Scientist: The target is a bacterial DUF86 domain-containing protein, with this sequence: MDRRLQNLENNIAELRELKAGYSFSDIKRDKKKEWALRYGLLESIQIVIDLSCHLAVHQNLGNAETYSECIQLLGKFDIINQELEDRLVGMAGLRNILVHEYVAVDVERLVEFLDHLDDFTAFANAVSEKFSE

The starting design is a 72-residue minibinder: MSPEARRALEMIEKGMSQVEKGEFITVEQHNAIEEIAAMIDRLMASGDPYADELMELFTELVLDWAEKVLNQ

Here is the predicted structure of the unmutated complex.
Amino acid sequence: MDRRLQNLENNIAELRELKAGYSFSDIKRDKKKEWALRYGLLESIQIVIDLSCHLAVHQNLGNAETYSECIQLLGKFDIINQELEDRLVGMAGLRNILVHEYVAVDVERLVEFLDHLDDFTAFANAVSEKFSE
Amino acid sequence: MSPEARRALEMIEKGMSQVEKGEFITVEQHNAIEEIAAMIDRLMASGDPYADELMELFTELVLDWAEKVLNQ
Repeated sequence: MDRRLQNLENNIAELRELKAGYSFSDIKRDKKKEWALRYGLLESIQIVIDLSCHLAVHQNLGNAETYSECIQLLGKFDIINQELEDRLVGMAGLRNILVHEYVAVDVERLVEFLDHLDDFTAFANAVSEKFSE
Repeated sequence: MSPEARRALEMIEKGMSQVEKGEFITVEQHNAIEEIAAMIDRLMASGDPYADELMELFTELVLDWAEKVLNQ
């Protein structure tokens, strides 16, 4: 299994435990949990982008000039479906604010994105065949 | 206000209007968000006095946009 895919699966598992075990108030009270939420999401998004751009090059899907274009190429060639492409592009938009560690994002808002962790799992499943070839 | 800061504000306001209206063209909106991010990064690097306020507005835009895309 590709190391980035393994890291993504590990991050998703940690984020699922965070979602299942704690309210937003619990997370907001604990800097370690708040850090796990923010950087778990950021790292998961970064891995999706990195794998998408890697596959775009490796499979000769086209030239991508932006991170969203890497994900779109996977949708264009039916590696991921259109609905998953749209949601991953939406989730990837968060990178543009999460990379700035000094930018505060309300925990109440950030925890809502934990409702979409299945999109990361679907991505991992969809691309895992490409790394076994 | 510098020309780049003014343009970033105009693009943020346009994006906010699109989100409020429920008008989604996800690809074009994401590309605009990446462009705004790059503009704000340059404004921060240059010490522009509006960079922090623009980042706050941009953060609201990105959160509102992402929530709507994911919850369609």

How does it sit?

Colleague: All structures and binding effects here are computed, not measured. The binder uses its second and third helices. On the third, Phe58, Val62, Leu63, Ala66 and Leu70 cover a largely hydrophobic target surface that includes Met91, Leu94, Ile97 and Phe113, while Glu60, Asp64 and Glu67 form salt bridges with the target's Arg109. On the second, His30 and Asn31 hydrogen-bond to the target's Ser68.

Scientist: Does T59E+E60Y+E67N make it a weaker binder?

Colleague: Yes, it is predicted to be far weaker. The binder gives up the salt bridges from positions 60 and 67 to the target's Arg109, and Glu59 puts a charge against the target's greasy Ile97. Contact with the target's Leu94 also fades. New hydrogen bonds, including one from Asn67 to the target's Glu112, apparently cannot compensate.

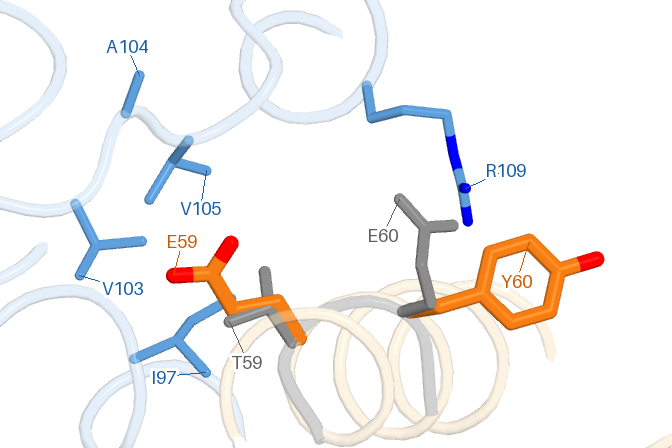
T59E and E60Y near the target's Ile97 and Arg109, with old side chains gray, new ones orange and target residues blue. Dashes in these pictures mark polar contacts in a single prediction; the text goes by what most predictions agree on, which may be fewer bonds.

Scientist: With L63Y+L70N, would you call the starting design stronger or weaker?

Colleague: Weaker, by prediction. Tyr63 hydrogen-bonds to the backbone of the target's Asp106 but leaves its Val105 and Phe113, and Asn70 loses the target's Met91. Both mutations bring polar groups to hydrophobic sites, which may explain the loss.

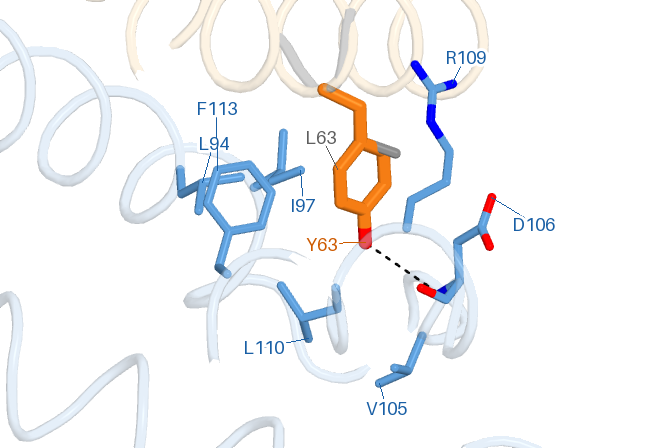
L63Y among the target's Ile97, Val105, Asp106 and Phe113.

Scientist: Does V27I+F58Y+V62A tend to improve or spoil binding?

Colleague: It spoils predicted binding badly. Ile27 keeps the target's Gln72, but Tyr58 loses its Ile97 and the smaller Ala62 no longer reaches its Leu94. Thinner hydrophobic packing is a likely cause, and the starting design remains the running best.

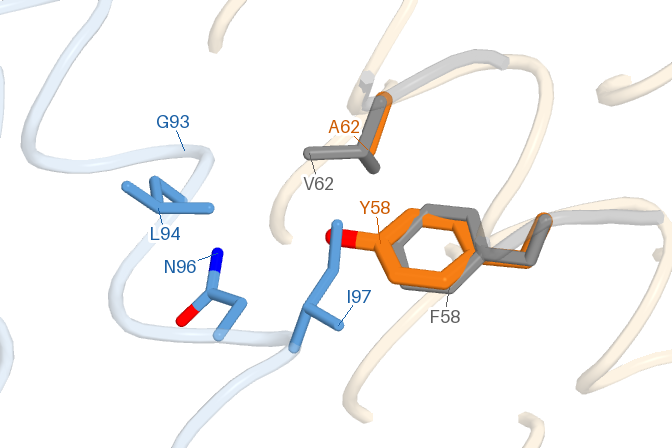
F58Y and V62A beside the target's Leu94, Asn96 and Ile97.

Scientist: Does T26V+D41E weaken binding?

Colleague: No, the prediction is stronger binding, and this becomes the running best. Thr26 only grazes the target's Asp86 and Val89, whereas valine, with a methyl replacing the hydroxyl, rests against both. The longer Glu41 makes fuller contact with the target's His100. Either could be responsible.

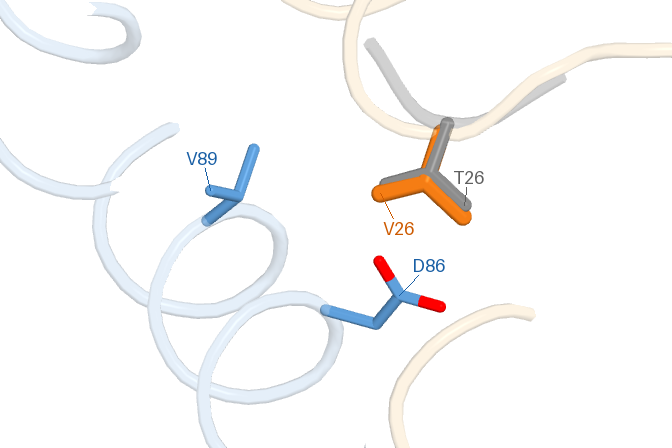
T26V next to the target's Asp86 and Val89.

Scientist: If V27H+E41L+L70F is added to that, is the result stronger or weaker?

Colleague: Far weaker in the prediction, with no reliable placement on the target. The old side chains touch the target's Gln72, His100 and the site around Met91, respectively. Phenylalanine might crowd that last site, but there are no trustworthy new contacts to check.

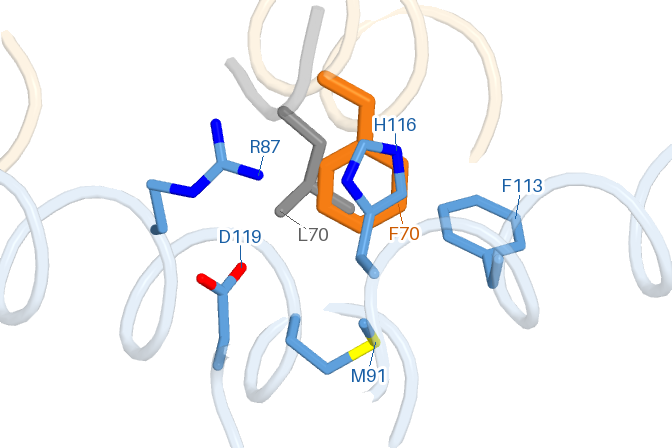
L70F overlaid on the earlier design's pose, near the target's Arg87, Met91 and Phe113.

Scientist: Tell me whether E34P+E60L+L70I improves or spoils binding.

Colleague: It is predicted to spoil it severely, and the binding position is again uncertain. Leu60 cannot form a salt bridge with the target's Arg109, isoleucine reshapes the side chain facing its Met91, and proline enters the binder's second helix.

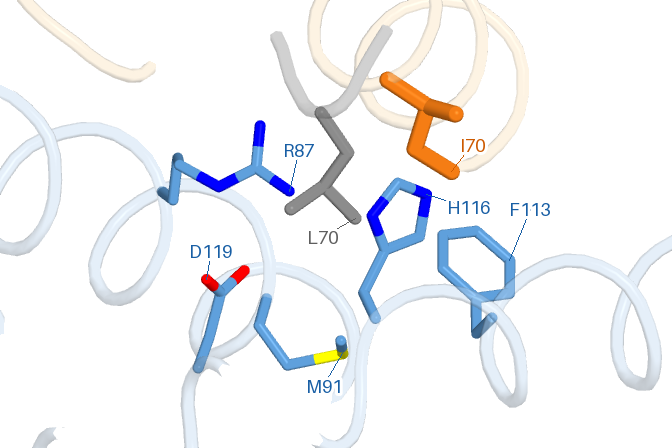
L70I overlaid on the earlier design's pose, near the target's Met91, Phe113 and His116.

Scientist: Does E34P alone make a weaker binder?

Colleague: Yes, much weaker as modelled, with no dependable pose. The binder's Glu34 only brushes the target's Thr66, Tyr67, Ser68 and Asn96, so lost contacts explain little. Proline lacks the backbone hydrogen a helix needs and probably distorts this one. It could account for the previous result by itself.

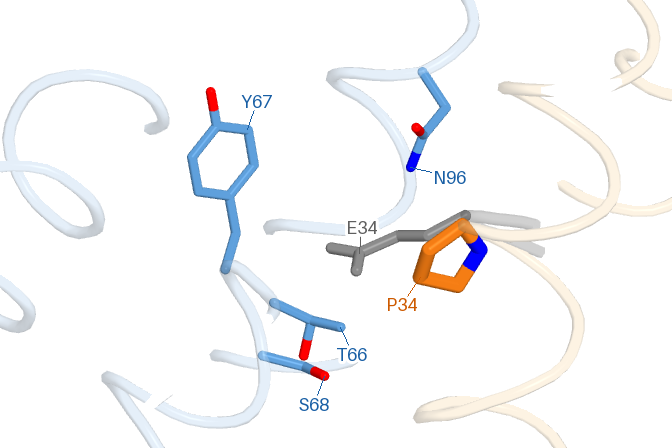
E34P overlaid on the earlier design's pose, beside the target's Thr66, Tyr67 and Ser68.

Scientist: Would you call V26I+E34W stronger or weaker?

Colleague: The expectation is far weaker, and the complex cannot be placed with confidence. Both side chains grow, one against the target's Asp86 and Val89, the other beside its Thr66 and Tyr67. Crowding is plausible, though unconfirmed.

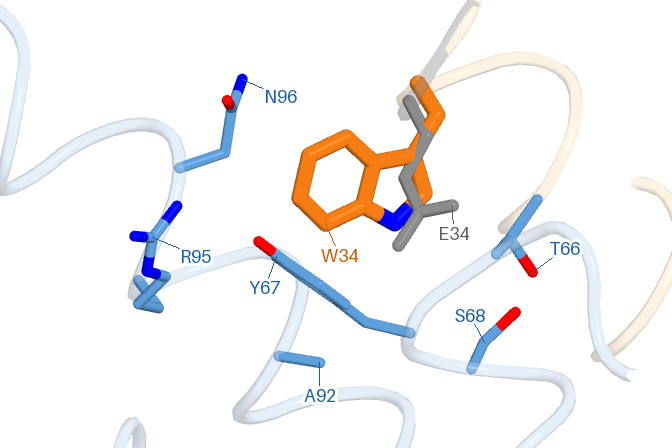
E34W near the target's Thr66, Tyr67, Ser68 and Asn96.

Scientist: Does F58Y+E67D+L70K tend to help or harm?

Colleague: It does great harm to predicted binding and leaves no credible pose. Lys70 brings a positive charge to where leucine meets the target's Met91, Phe113 and Arg87, which looks unfavorable. However, Tyr58 also adds a hydroxyl near the target's Ile97, and Asp67 shortens a partner of its Arg109.

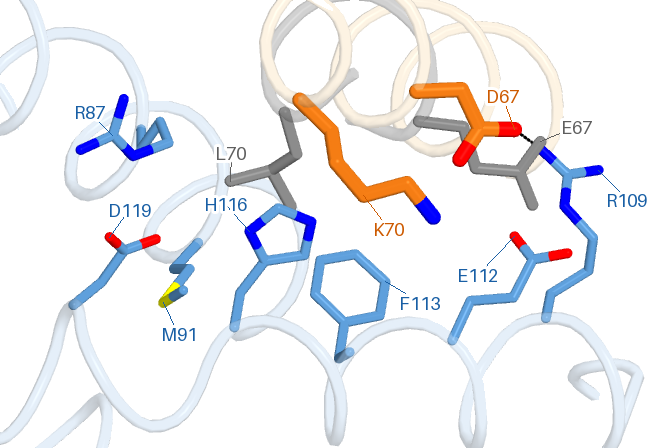
L70K and E67D near the target's Arg87, Met91, Arg109 and Phe113.

Scientist: Does E34Y+L70Y weaken the running best?

Colleague: Yes, greatly, according to the prediction. Tyr34 lies against the target's Thr66 and Tyr67. Tyr70 keeps leucine's partners and adds hydrogen bonds to the target's Asp119 and Arg87 backbone, while the binder's Leu63 loses the target's Phe113. These contacts hardly explain so large a drop, and they show that added hydrogen bonds guarantee nothing.

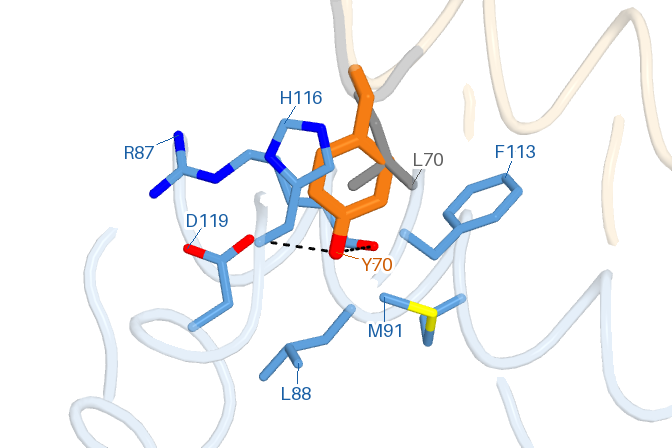
L70Y among the target's Arg87, Met91, Phe113 and Asp119.

Scientist: If E41N+W65F+A66M is made, is the binder stronger or weaker?

Colleague: Far weaker, as computed. Asn41 hydrogen-bonds to the target's His100, Phe65 keeps its Gly90 but loses Val89, and Met66 trades its Leu94 for Gly90 and Met91. Contacts along the binder's second helix rearrange too. Methionine may be too large for alanine's space, although that mutation is not isolated.

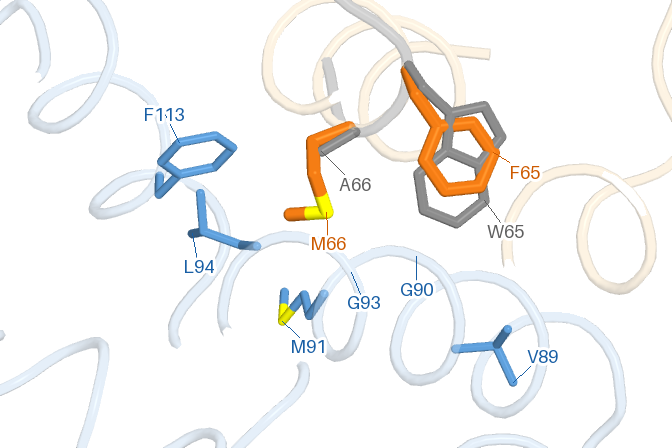
A66M and W65F near the target's Val89, Gly90, Met91 and Leu94.

Scientist: Does V27I+M44L+D64V improve binding or spoil it?

Colleague: It seems to do neither in the prediction, so it is not kept. Ile27 extends beyond the target's Gln72 to Ser68, Glu69 and Val89. Leu44 draws back from the target's Tyr102, and Val64 gives up the salt bridge to its Arg109. Gains and losses may cancel, or these positions may simply be tolerant.

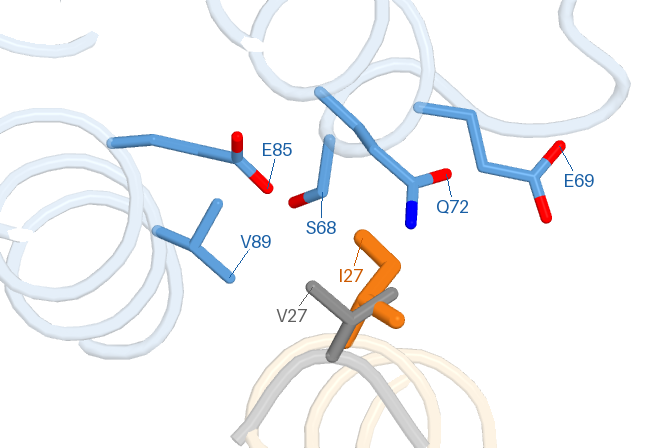
V27I beside the target's Ser68, Glu69, Gln72 and Val89.

Scientist: Does M44K+A45E+W65F make it a weaker binder?

Colleague: No, a stronger one by prediction, and all three mutations join the running best. Lys44 touches the target's Tyr102 as methionine does, Glu45 has no lasting target contact, and Phe65 again keeps the target's Gly90 while losing Val89. The contacts don't explain the gain, though the new charges may suit exposed positions. W65F evidently can be accommodated, which points toward E41N or A66M in the earlier loss.

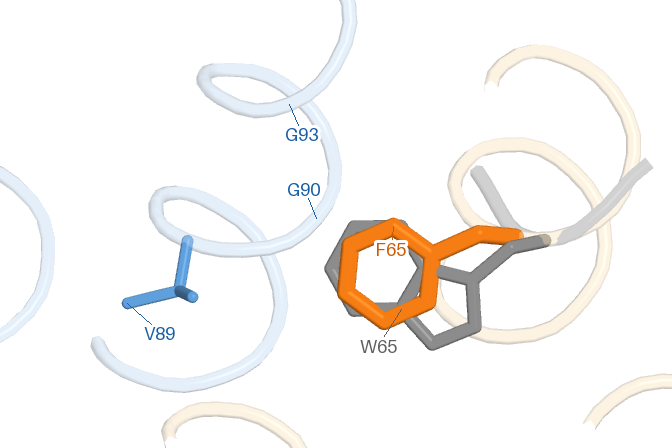
W65F over the target's Val89, Gly90 and Gly93.

Scientist: Would you call A37S stronger or weaker?

Colleague: Neither; predicted binding is comparable, and alanine stays. Both small side chains sit against the target's Asn96, and the added hydroxyl brings no apparent benefit.

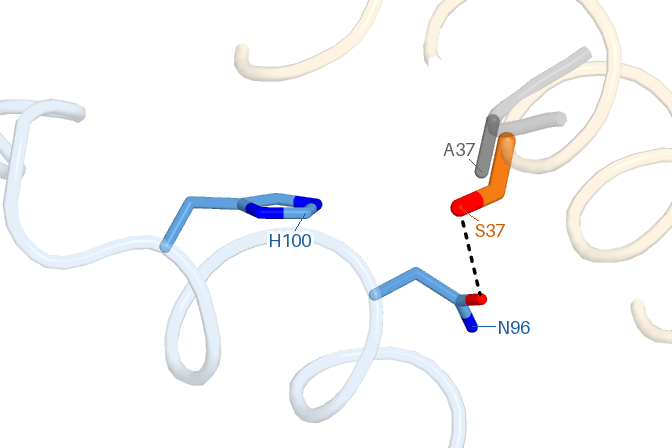
A37S near the target's Asn96 and His100.

Scientist: Tell me whether H30G tends to improve or spoil binding.

Colleague: It improves predicted binding and is carried forward. Histidine leans on the target's Ser68 and Val89, which glycine scarcely reaches. The binder's Glu34 now contacts the target's Thr66 and hydrogen-bonds to its Tyr67 backbone, and the binder's Asn31 meets the target's Glu69. Some contacts go, including Asn31's hydrogen bond to the target's Ser68. Glycine usually costs helix stability, but removing the ring may let this helix settle more favorably.

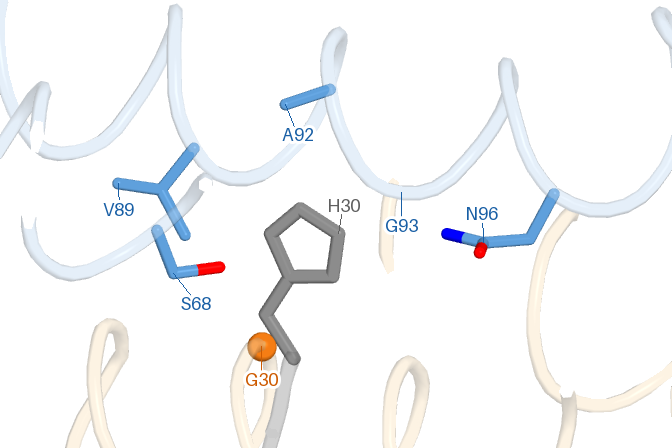
H30G beside the target's Ser68, Val89 and Ala92.

Scientist: Does E67D weaken that design?

Colleague: No, modelled binding is about the same, and glutamate is retained. The shorter Asp67 loses the salt bridge to the target's Arg109 and sits near the like charge of its Glu112. Perhaps the binder's Glu60 and Asp64 are enough to satisfy the arginine.

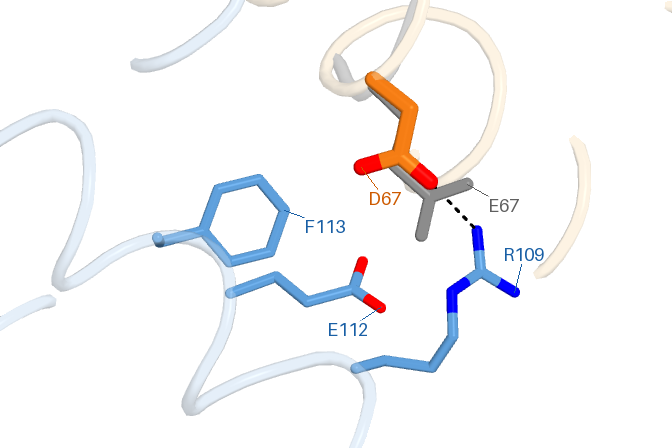
E67D near the target's Arg109, Glu112 and Phe113.

Scientist: With E34L+L63R+F65L, is the result stronger or weaker?

Colleague: Far weaker by prediction, with no convincing bound arrangement. Leucine's side chain cannot make the hydrogen bonds that Glu34 now forms with the target's Tyr67 and Ser68. Arg63 would put a positive charge among the target's Ile97, Val105 and Phe113, close to its Arg109, and Leu65 removes the ring over its Gly90. Any of these could contribute.

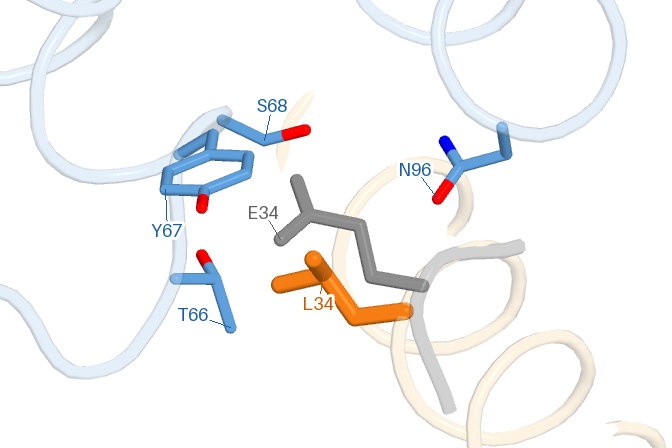
E34L overlaid on the earlier design's pose, beside the target's Thr66, Tyr67 and Ser68.

Scientist: Does F58D+V69A tend to improve or spoil binding?

Colleague: It spoils it heavily in the prediction, and the pose is unresolved. Asp58 replaces a ring against the target's Asn96 and Ile97 with a small charged group, while Ala69 shortens the side chain meeting its Asp86 and Arg87. Lost hydrophobic surface is a reasonable guess.

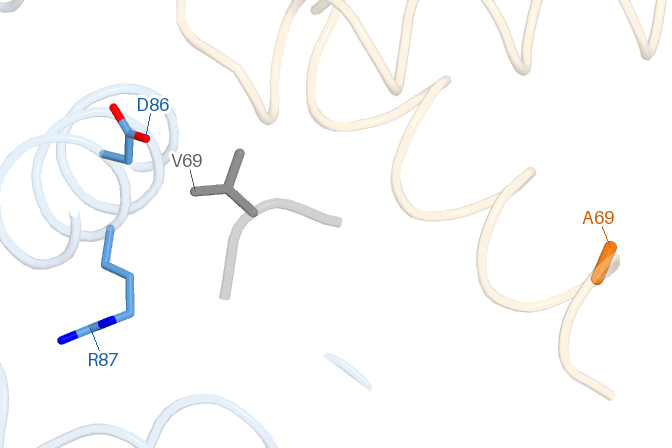
V69A overlaid on the earlier design's pose, next to the target's Asp86 and Arg87.

Scientist: Does E60Y+V69W make it a weaker binder?

Colleague: Yes, it is expected to be far weaker, and its placement is unreliable. Tyr60 removes a charged partner of the target's Arg109, and tryptophan may not fit where valine meets its Asp86 and Arg87. Their effects cannot be separated.

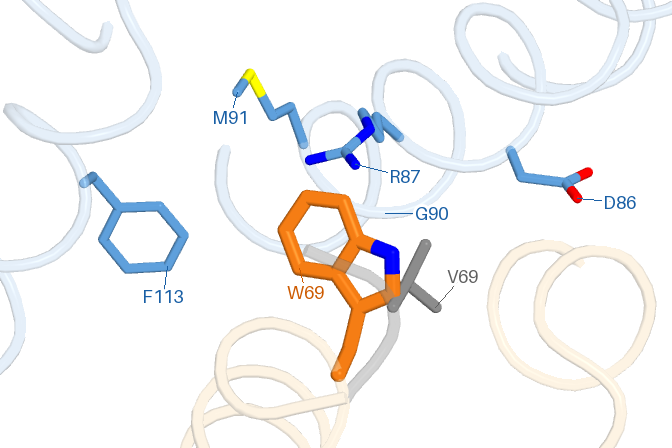
V69W near the target's Asp86, Arg87, Gly90 and Met91.

Scientist: Which design is best overall?

Colleague: The one carrying T26V+H30G+D41E+M44K+A45E+W65F. It is predicted to bind far more strongly than the starting design, with a confidently modelled interface. Its sequence is: MSPEARRALEMIEKGMSQVEKGEFIVVEQGNAIEEIAAMIERLKESGDPYADELMELFTELVLDFAEKVLNQ

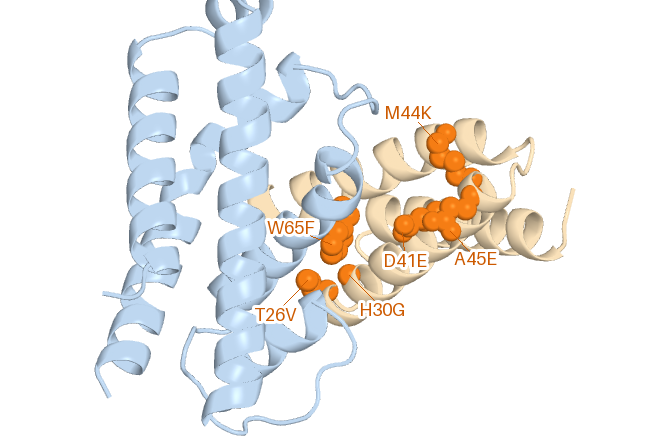
The whole final complex, with the target pale blue, the binder pale orange and side chains that differ from the start as orange spheres.

Scientist: What does this target want from a binder?

Colleague: The predictions favor a closely fitted hydrophobic face on the binder's third helix. Phe58, Val62, Leu63 and Ala66 cover the target's Leu94, Ile97 and Phe113 between them, Phe65 lies over its Gly90, Val69 meets its Asp86 and Arg87, and Leu70 reaches its Met91. Variants changing the size or polarity of this face mostly lose predicted strength, though always with several mutations at once.

They also favor acidic side chains around the target's Arg109. The bridges from the binder's Asp64 and Glu67 each appear dispensable, whereas every variant replacing Glu60 fares poorly, albeit alongside other changes.

On the binder's second helix, the favored design has valine at 26 against the target's Val89, glycine at 30, a small residue at 37, and Asn31 and Glu34 hydrogen-bonding to the target's stretch from Thr66 to Glu69. The clearest thing to avoid is proline at 34. More tentatively, the predictions argue against bulky hydrophobic residues there, a large side chain at 66, and charged groups at 58, 63 or 70.